Client: My target is the insertion element IS150 protein InsJ-like helix-turn-helix domain-containing protein from Pirellulaceae, possibly just one domain of it.

Target sequence: MPGKAAKIQVTERQFEILEEIVASRTAAVRLVQRAKVVLLAFAKHNNEEVGEIVGLNPQQASVWRKRWRDGWQRLISIECNEPRSVLKNEIETLLADKQRKGRASKFTPEQQVAIVAIACENPDEESDRPIAQFTVREIVDEAVKREIVPSISRTAVWSFLKSHRCSAASK

Starting minibinder: DDDDDDDDDEFDDEDEIRSALVIVRIFYYDIRRNGGTEEIKAKLQKYASKYANDRVRRFMEKLLEKLDREDR

This is the structural model for those sequences.
């Protein structure tokens, strides 16, 4: 039995901002789609209905529904403490994860530097490895192990290494 | 994370109105972005007829009339 659709919450101000995004003639198509997912989920439509209306498959609708749920506490904190424009930017950031657009990194400069620094280390002698350099996969594993970030993709690590002109073992 | 919540919240009149507003506005803006299609309008009428509350239906009928006036 597949699980039920994630429950989500939307405040009145968040609702207004989401509707502004949907009504915009200039917002990116994907941002509009994702805002629609959140609004329809709030209106208690299941993932199949949401996907049909928005033009996404139900799994994609489920992803965005859960993304909103998981980020909602941060949105509440911003809503209580910051101007509306900051809340709107955070909503757009939560719903925007397009790598090709060069979106602002979700990792701080300190996190990026710490991750790149792993690439400059020799693997620990205790690891019994003969290789003098971490692979990209190993850098991902180390960044999570050291609690620098909760998760990171191999693509993101490659991007940081490239922008800082560092390299990793190619295996 | 499949949270299974069996505690069904009551669906009051305000929630039904909000649900109807979301549906109608999404289709309205799709029409404005891409041009009106009979298929989109038919879906909007179908969803409007699903609501039992008279205030919700009247609201959705008003929006459909507005769309007809602005249809291009």
């Amino acid at each position: 039995m597949p699980g039920k659709a994630a429950k989500i919450q939307v405040t009145e101000r968040q609702f207004e901002i989401l509707e502004e995004i949907v009504a915009s003639r200039t917002a990116a198509v994907r941002l509009v789609q994702r805002a629609k997912v959140v609004l329809l989920a709030f209106a208690k439509h299941n993932n199949e209905e949401v996907g049909e209306i928005v033009g996404l498959n139900p799994q994609q609708a489920s992803v965005w529904r859960k993304r909103w749920r998981d980020g909602w506490q941060r949105l509440i904190s911003i809503e209580c403490n910051e101007p509306r424009s900051v809340l709107k930017n955070e909503i757009e950031t939560l719903l925007a994860d397009k790598q090709r657009k060069g979106r602002a990194s979700k990792f701080t400069p300190e996190q990026q530097v710490a991750i790149v620094a792993i690439a400059c280390e020799n693997p620990d002698e205790e690891s019994d490895r003969p290789i003098a350099q971490f692979t990209v996969r190993e850098i991902v594993d180390e960044a999570v192990k050291r609690e620098i970030v909760p998760s990171i993709s191999r693509t993101a690590v490659w991007s940081f290494l490239k922008s800082h002109r560092c390299s990793a073992a190619s295996k | 994370d499949d949270d299974d919540d069996d505690d069904d919240d009551e669906f009051d009149d305000e929630d039904e109105i909000r649900s109807a507003l979301v549906i109608v506005r999404i289709f309205y803006y799709d029409i404005r972005r891409n041009g009106g299609t009979e298929e989109i309008k038919a879906k909007l009428q179908k969803y409007a007829s699903k609501y039992a509350n008279d205030r919700v239906r009247r609201f959705m009928e008003k929006l459909l009339e507005k769309l007809d006036r602005e249809d291009r």

Consultant: All structures and binding effects here are model predictions, not experimental findings.

Client: Good or bad for binding: R25→A, I26→L and R33→Q in the binder?

Consultant: Bad, by prediction, so the starting design remains the current lead. All three sit on binder helix 2. R25 forms a salt bridge with target E19, I26 rests against target K36 and L40, and R33 hydrogen-bonds to the target backbone at S24 and A27. The variant has no reliable pose. Losing the arginines' charge and reach may hurt, but no single replacement can be blamed.

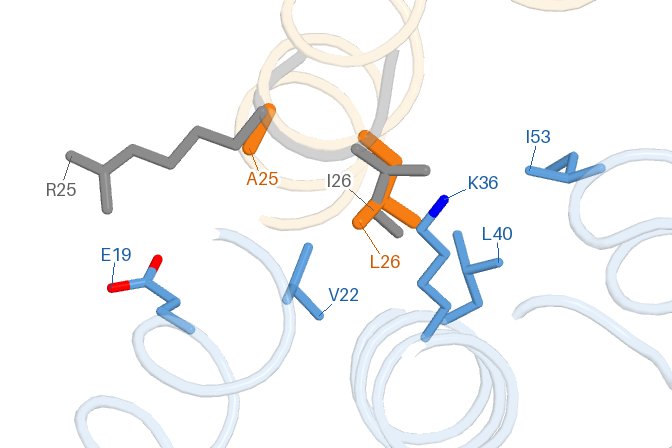
I26→L and R25→A near target E19, V22, K36, L40 and I53, with old side chains gray, new ones orange and target residues blue. Each close-up shows one of several predicted models, with close polar atoms joined by dashes; the description keeps to bonds found in a majority of the models.

Client: Is my colleague right that the D4→Y variant binds more poorly than the current lead?

Consultant: No, predicted binding is comparable, and the lead stays. D4, on binder helix 1, makes a salt bridge with target K4, whereas tyrosine finds no lasting partner. That bridge appears dispensable.

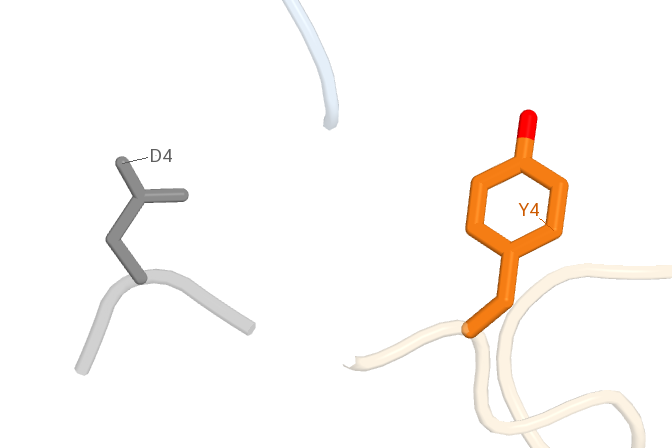
D4→Y, with the old binder laid onto the new pose and no target residue close enough to draw.

Client: What happens to binding if we go with F11→W, R25→Y and I26→Y?

Consultant: It is predicted to get much weaker, so we keep none of them. Binder F11, in a loop, lies against target K44, while R25 and I26 meet target E19, K36 and L40. With bulky aromatics at all three positions, no convincing complex emerges. Crowding or the lost salt bridge could be responsible.

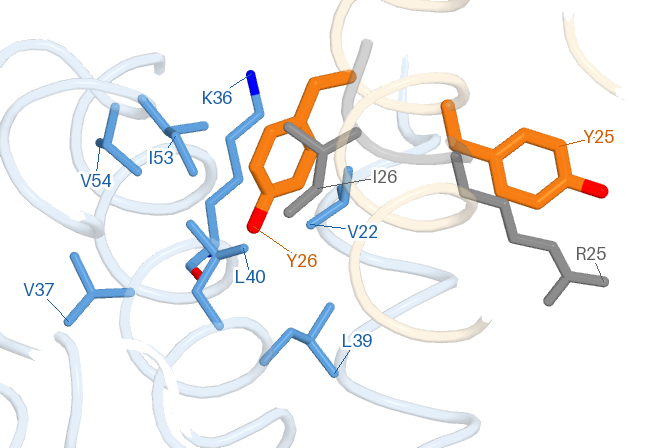
I26→Y and R25→Y near target V22, K36, V37, L39, L40, I53 and V54.

Client: Should K43→L go into the affinity-maturation round?

Consultant: Yes, it is predicted to boost binding, and this design becomes the current lead. The lysine on binder helix 3 has no stable target contact, but leucine packs against target E52, plausibly along the nonpolar stem of the glutamate. Binder D15 also picks up target K44 and binder R18 reaches target A43, while binder I23 leaves target H45. Being near an acidic residue does not necessarily call for a positive charge.

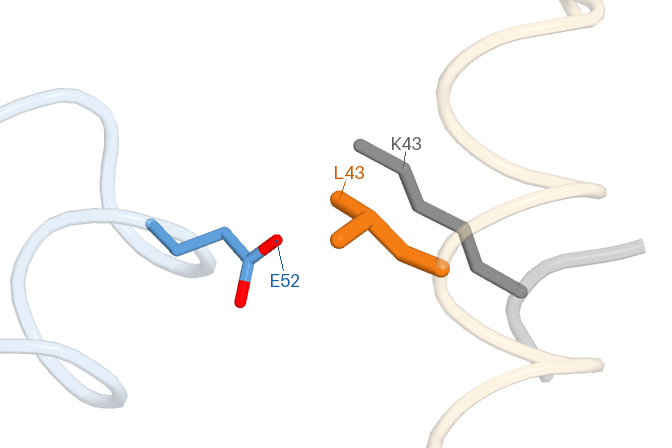
K43→L beside target E52.

Client: Gain, loss or no change from I23→L?

Consultant: No real change in predicted binding, so I23 stays. Both side chains, projecting from binder helix 2, touch target I53. They are equal in size and similarly hydrophobic, and this spot seems to accept either branching pattern.

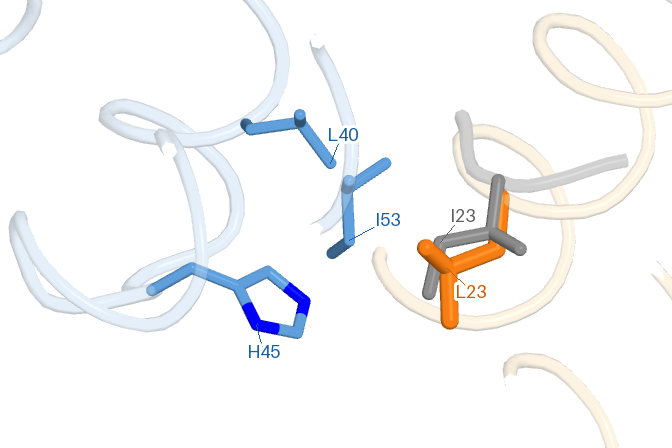
I23→L near target L40, H45 and I53.

Client: Say what R18→K, I26→V and K50→R do to the interaction with the target.

Consultant: They loosen it in the model, and the lead stands. R18, on binder helix 2, lies across target F42 and A43, whereas lysine only grazes F42. Valine still meets target K36 and L40, and arginine at 50, on helix 3, keeps the salt bridge to target E49.

Elsewhere, binder I23 trades target I53 for H45, binder Y51 gains a hydrogen bond to that histidine, and binder D15 stops packing against target K44. Thinner packing may explain the decline, although these replacements are not separated.

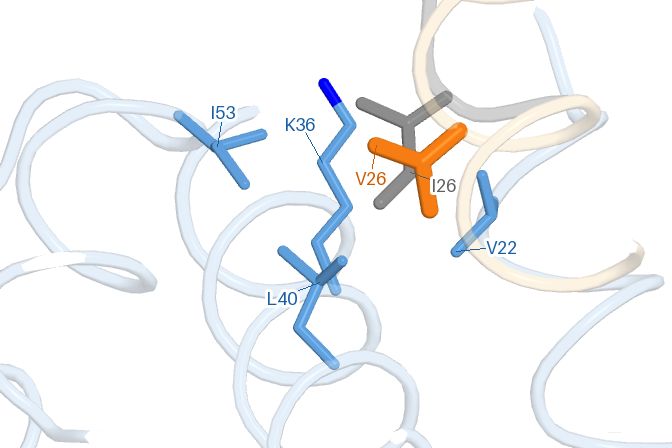
I26→V near target V22, K36, L40 and I53.

Client: Good or bad for binding: Y47→A?

Consultant: Very bad, according to the prediction, so we keep tyrosine. From binder helix 3, its ring packs against target H45, E49 and I53, and it hydrogen-bonds to target E52. Alanine offers neither the broad surface nor the hydroxyl, and the model can no longer place the binder with confidence. Since this is the only replacement, Y47 looks like an anchor.

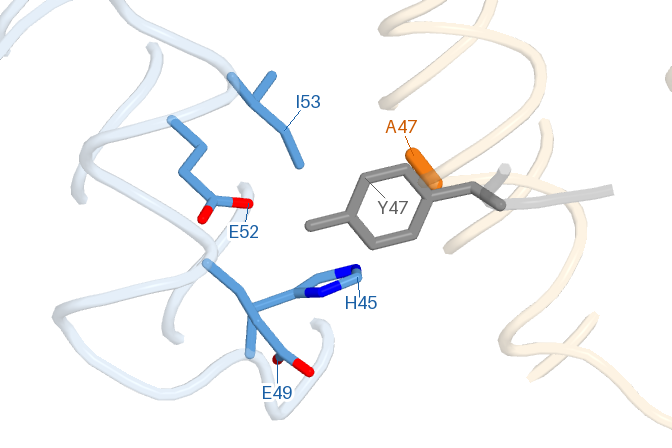
Y47→A near target H45, E49, E52 and I53.

Client: My colleague thinks the D8→L variant binds more poorly than the current lead. Is that true?

Consultant: No, computed binding is about the same, and D8 stays. The pose shifts, but neither aspartate nor leucine at this helix 1 position holds a contact with the target. Added hydrophobic surface probably achieves little without something to settle against.

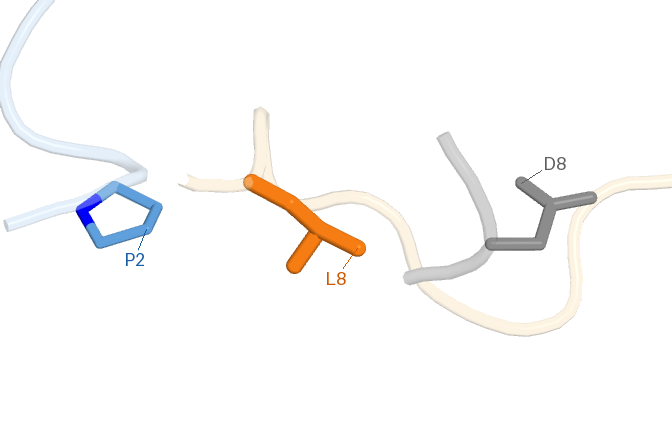
D8→L near target P2, with the old binder laid onto the new pose.

Client: What happens to binding with F11→L, R25→H and R32→K?

Consultant: It is predicted to improve greatly, and all three enter the current lead. Leucine preserves the loop's contact with target K44. At binder position 25, arginine by this stage only packs against target E19, while histidine packs against target E19 and V22 and hydrogen-bonds to the E19 backbone. Binder R32, on helix 2, sits near the target's own R25, a like charge, whereas lysine has no persistent target contact.

Binder Y47 also gains packing against target E52, and binder Y29 loses target V22. A snugger fit at 25 and less repulsion at 32 are both plausible reasons, but the credit belongs to the set.

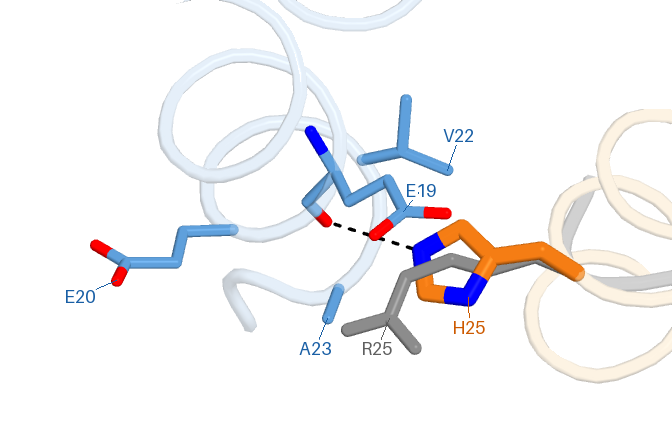
R25→H near target E19, E20, V22 and A23.

Client: Should I26→M, Y47→G and K50→A go into affinity maturation?

Consultant: No, they are expected to undermine binding severely, and no dependable pose remains. Glycine removes the ring that spans target H45, E49, E52 and I53, and it tends to destabilize helices. Alanine cannot reproduce binder K50's salt bridge to target E49. Losing Y47 could be enough, given the alanine result there, so we learn little about methionine against target K36 and L40.

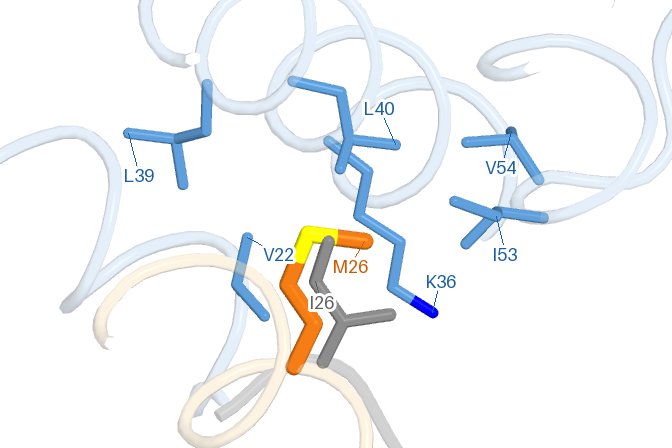
I26→M near target V22, K36, L39, L40, I53 and V54.

Client: Gain, loss or no change from Y47→L?

Consultant: A predicted loss, so tyrosine stays. Leucine still reaches target I53 but gives up target H45, E49 and E52, including the hydrogen bond. Binder I23 also loses its hold on target I53. Unlike alanine or glycine, leucine leaves a defined pose, which suggests that hydrophobic bulk does part of the job while tyrosine's ring and hydroxyl supply the rest.

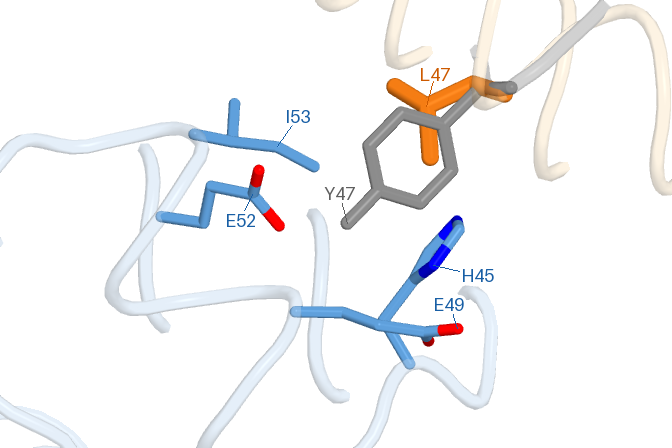
Y47→L near target H45, E49, E52 and I53.

Client: Say what D15→I, I23→A and D30→E do to the interaction.

Consultant: They loosen it greatly in the prediction, leaving no trustworthy pose, and we drop them. All lie on binder helix 2. Isoleucine cannot form D15's salt bridge with target K44, and alanine removes most of the side chain touching target I53. Glutamate keeps the charge that pairs D30 with target K36 but holds it farther out. Any of these could contribute.

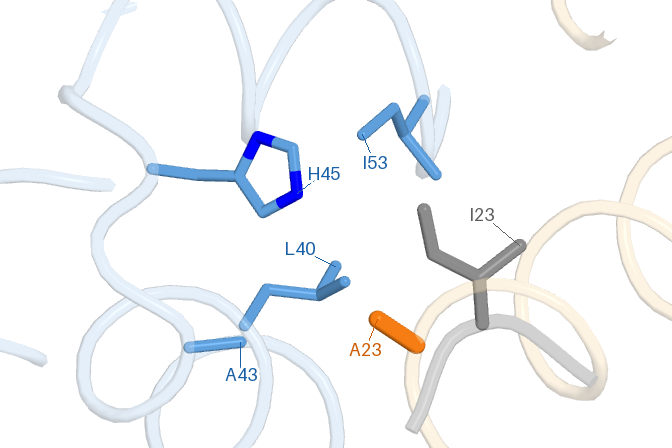
I23→A near target L40, A43, H45 and I53.

Client: Good or bad for binding: E10→L, Y51→F and V56→A?

Consultant: Good, the model predicts, and this design takes over as the current lead. Binder positions 10 and 51 lie in loops, and 56 is on helix 4. None touches the target consistently, before or after, so the contacts do not explain the gain. An effect on the binder's own shape is possible but unproven.

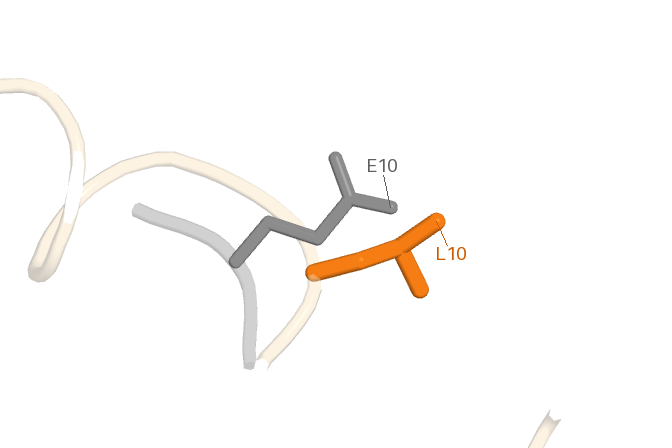
E10→L, with no target residue close enough to draw.

Client: Does the variant with S19→L, L43→N and K46→Y bind more poorly than the current lead, as my colleague suspects?

Consultant: Yes, far more poorly by prediction, so the lead is unchanged. Binder S19, on helix 2, nestles against target H45 and hydrogen-bonds to it, which leucine's larger, nonpolar side chain cannot copy. On helix 3, L43 packs against target E52 and K46 forms a salt bridge with it. Asparagine is more polar than leucine, and tyrosine lacks lysine's charge. The binder finds no settled pose, perhaps because both sites are disturbed together.

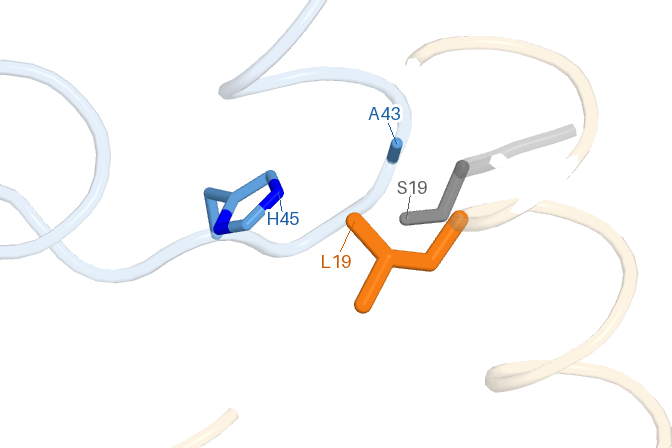
S19→L near target A43 and H45.

Client: What happens to binding if we go with D30→I?

Consultant: Predicted binding gets much weaker, so aspartate stays. Binder D30 forms a salt bridge with target K36, and with isoleucine there the pose becomes uncertain. This lone replacement suggests that the lysine needs a charged partner, or at least tolerates a branched hydrophobic neighbor poorly.

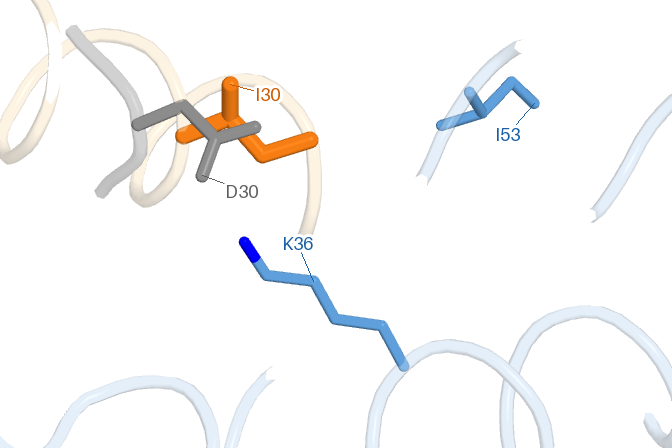
D30→I near target K36 and I53.

Client: Should D15→E, D30→N and K46→N go into affinity maturation?

Consultant: No, they are predicted to damage binding badly, and we leave them out. Glutamate lengthens the binder's acidic side chain at target K44, while the asparagines remove the charges paired with target K36 and E52. No credible pose results. Every replacement of D30 accompanies a large loss, consistent with a need for both its charge and its short reach, though only isoleucine appears alone.

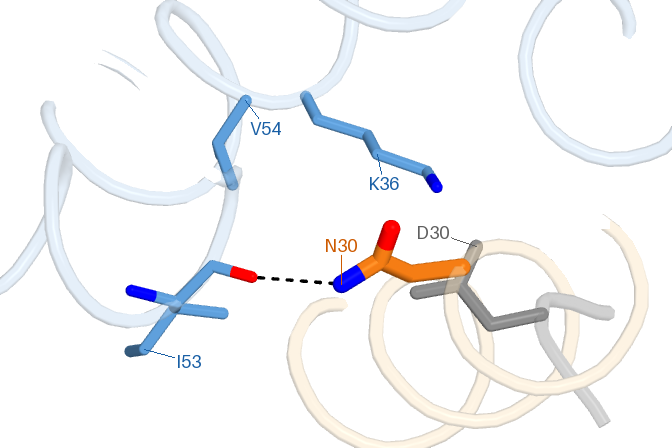
D30→N near target K36, I53 and V54.

Client: Which design is best overall, and what does this target want from a binder?

Consultant: The best carries E10→L, F11→L, R25→H, R32→K, K43→L, Y51→F and V56→A. It has a confidently modelled interface and is predicted to bind far better than the start.

Final sequence: DDDDDDDDDLLDDEDEIRSALVIVHIFYYDIKRNGGTEEIKALLQKYASKFANDRARRFMEKLLEKLDREDR

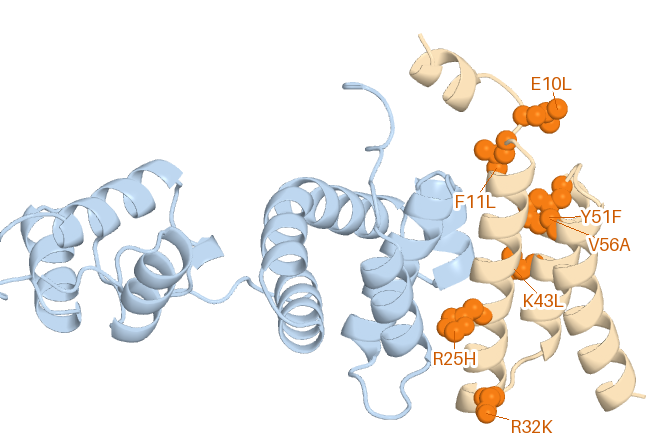
The whole final complex, with the target pale blue, the binder pale orange and side chains that differ from the start as orange spheres.

Consultant: The predictions favor a hydrophobic face on binder helix 2, with V22 against target F15, L39 and L40, I26 against target K36 and L40, and I23 and F27 against target I53. Leucine also serves at 23. On helix 3, they favor tyrosine at 47, spanning target H45, E49, E52 and I53, and leucine at 43 against target E52.

Around that core, they favor complementary charges, most clearly binder D30 with target K36. Binder D15 with target K44, K46 with target E52 and K50 with target E49 are supported only by grouped replacements. The same caution applies to binder R18 over target F42 and A43, and to the hydrogen bonds from binder S19 to target H45 and from binder H25 and R33 to the target backbone.

The predictions argue against shrinking Y47, making position 30 hydrophobic, placing bulky aromatics at 11, 25 and 26 together, or removing several polar partners at once. The replacements at 4 and 8 on helix 1 offer no predicted benefit.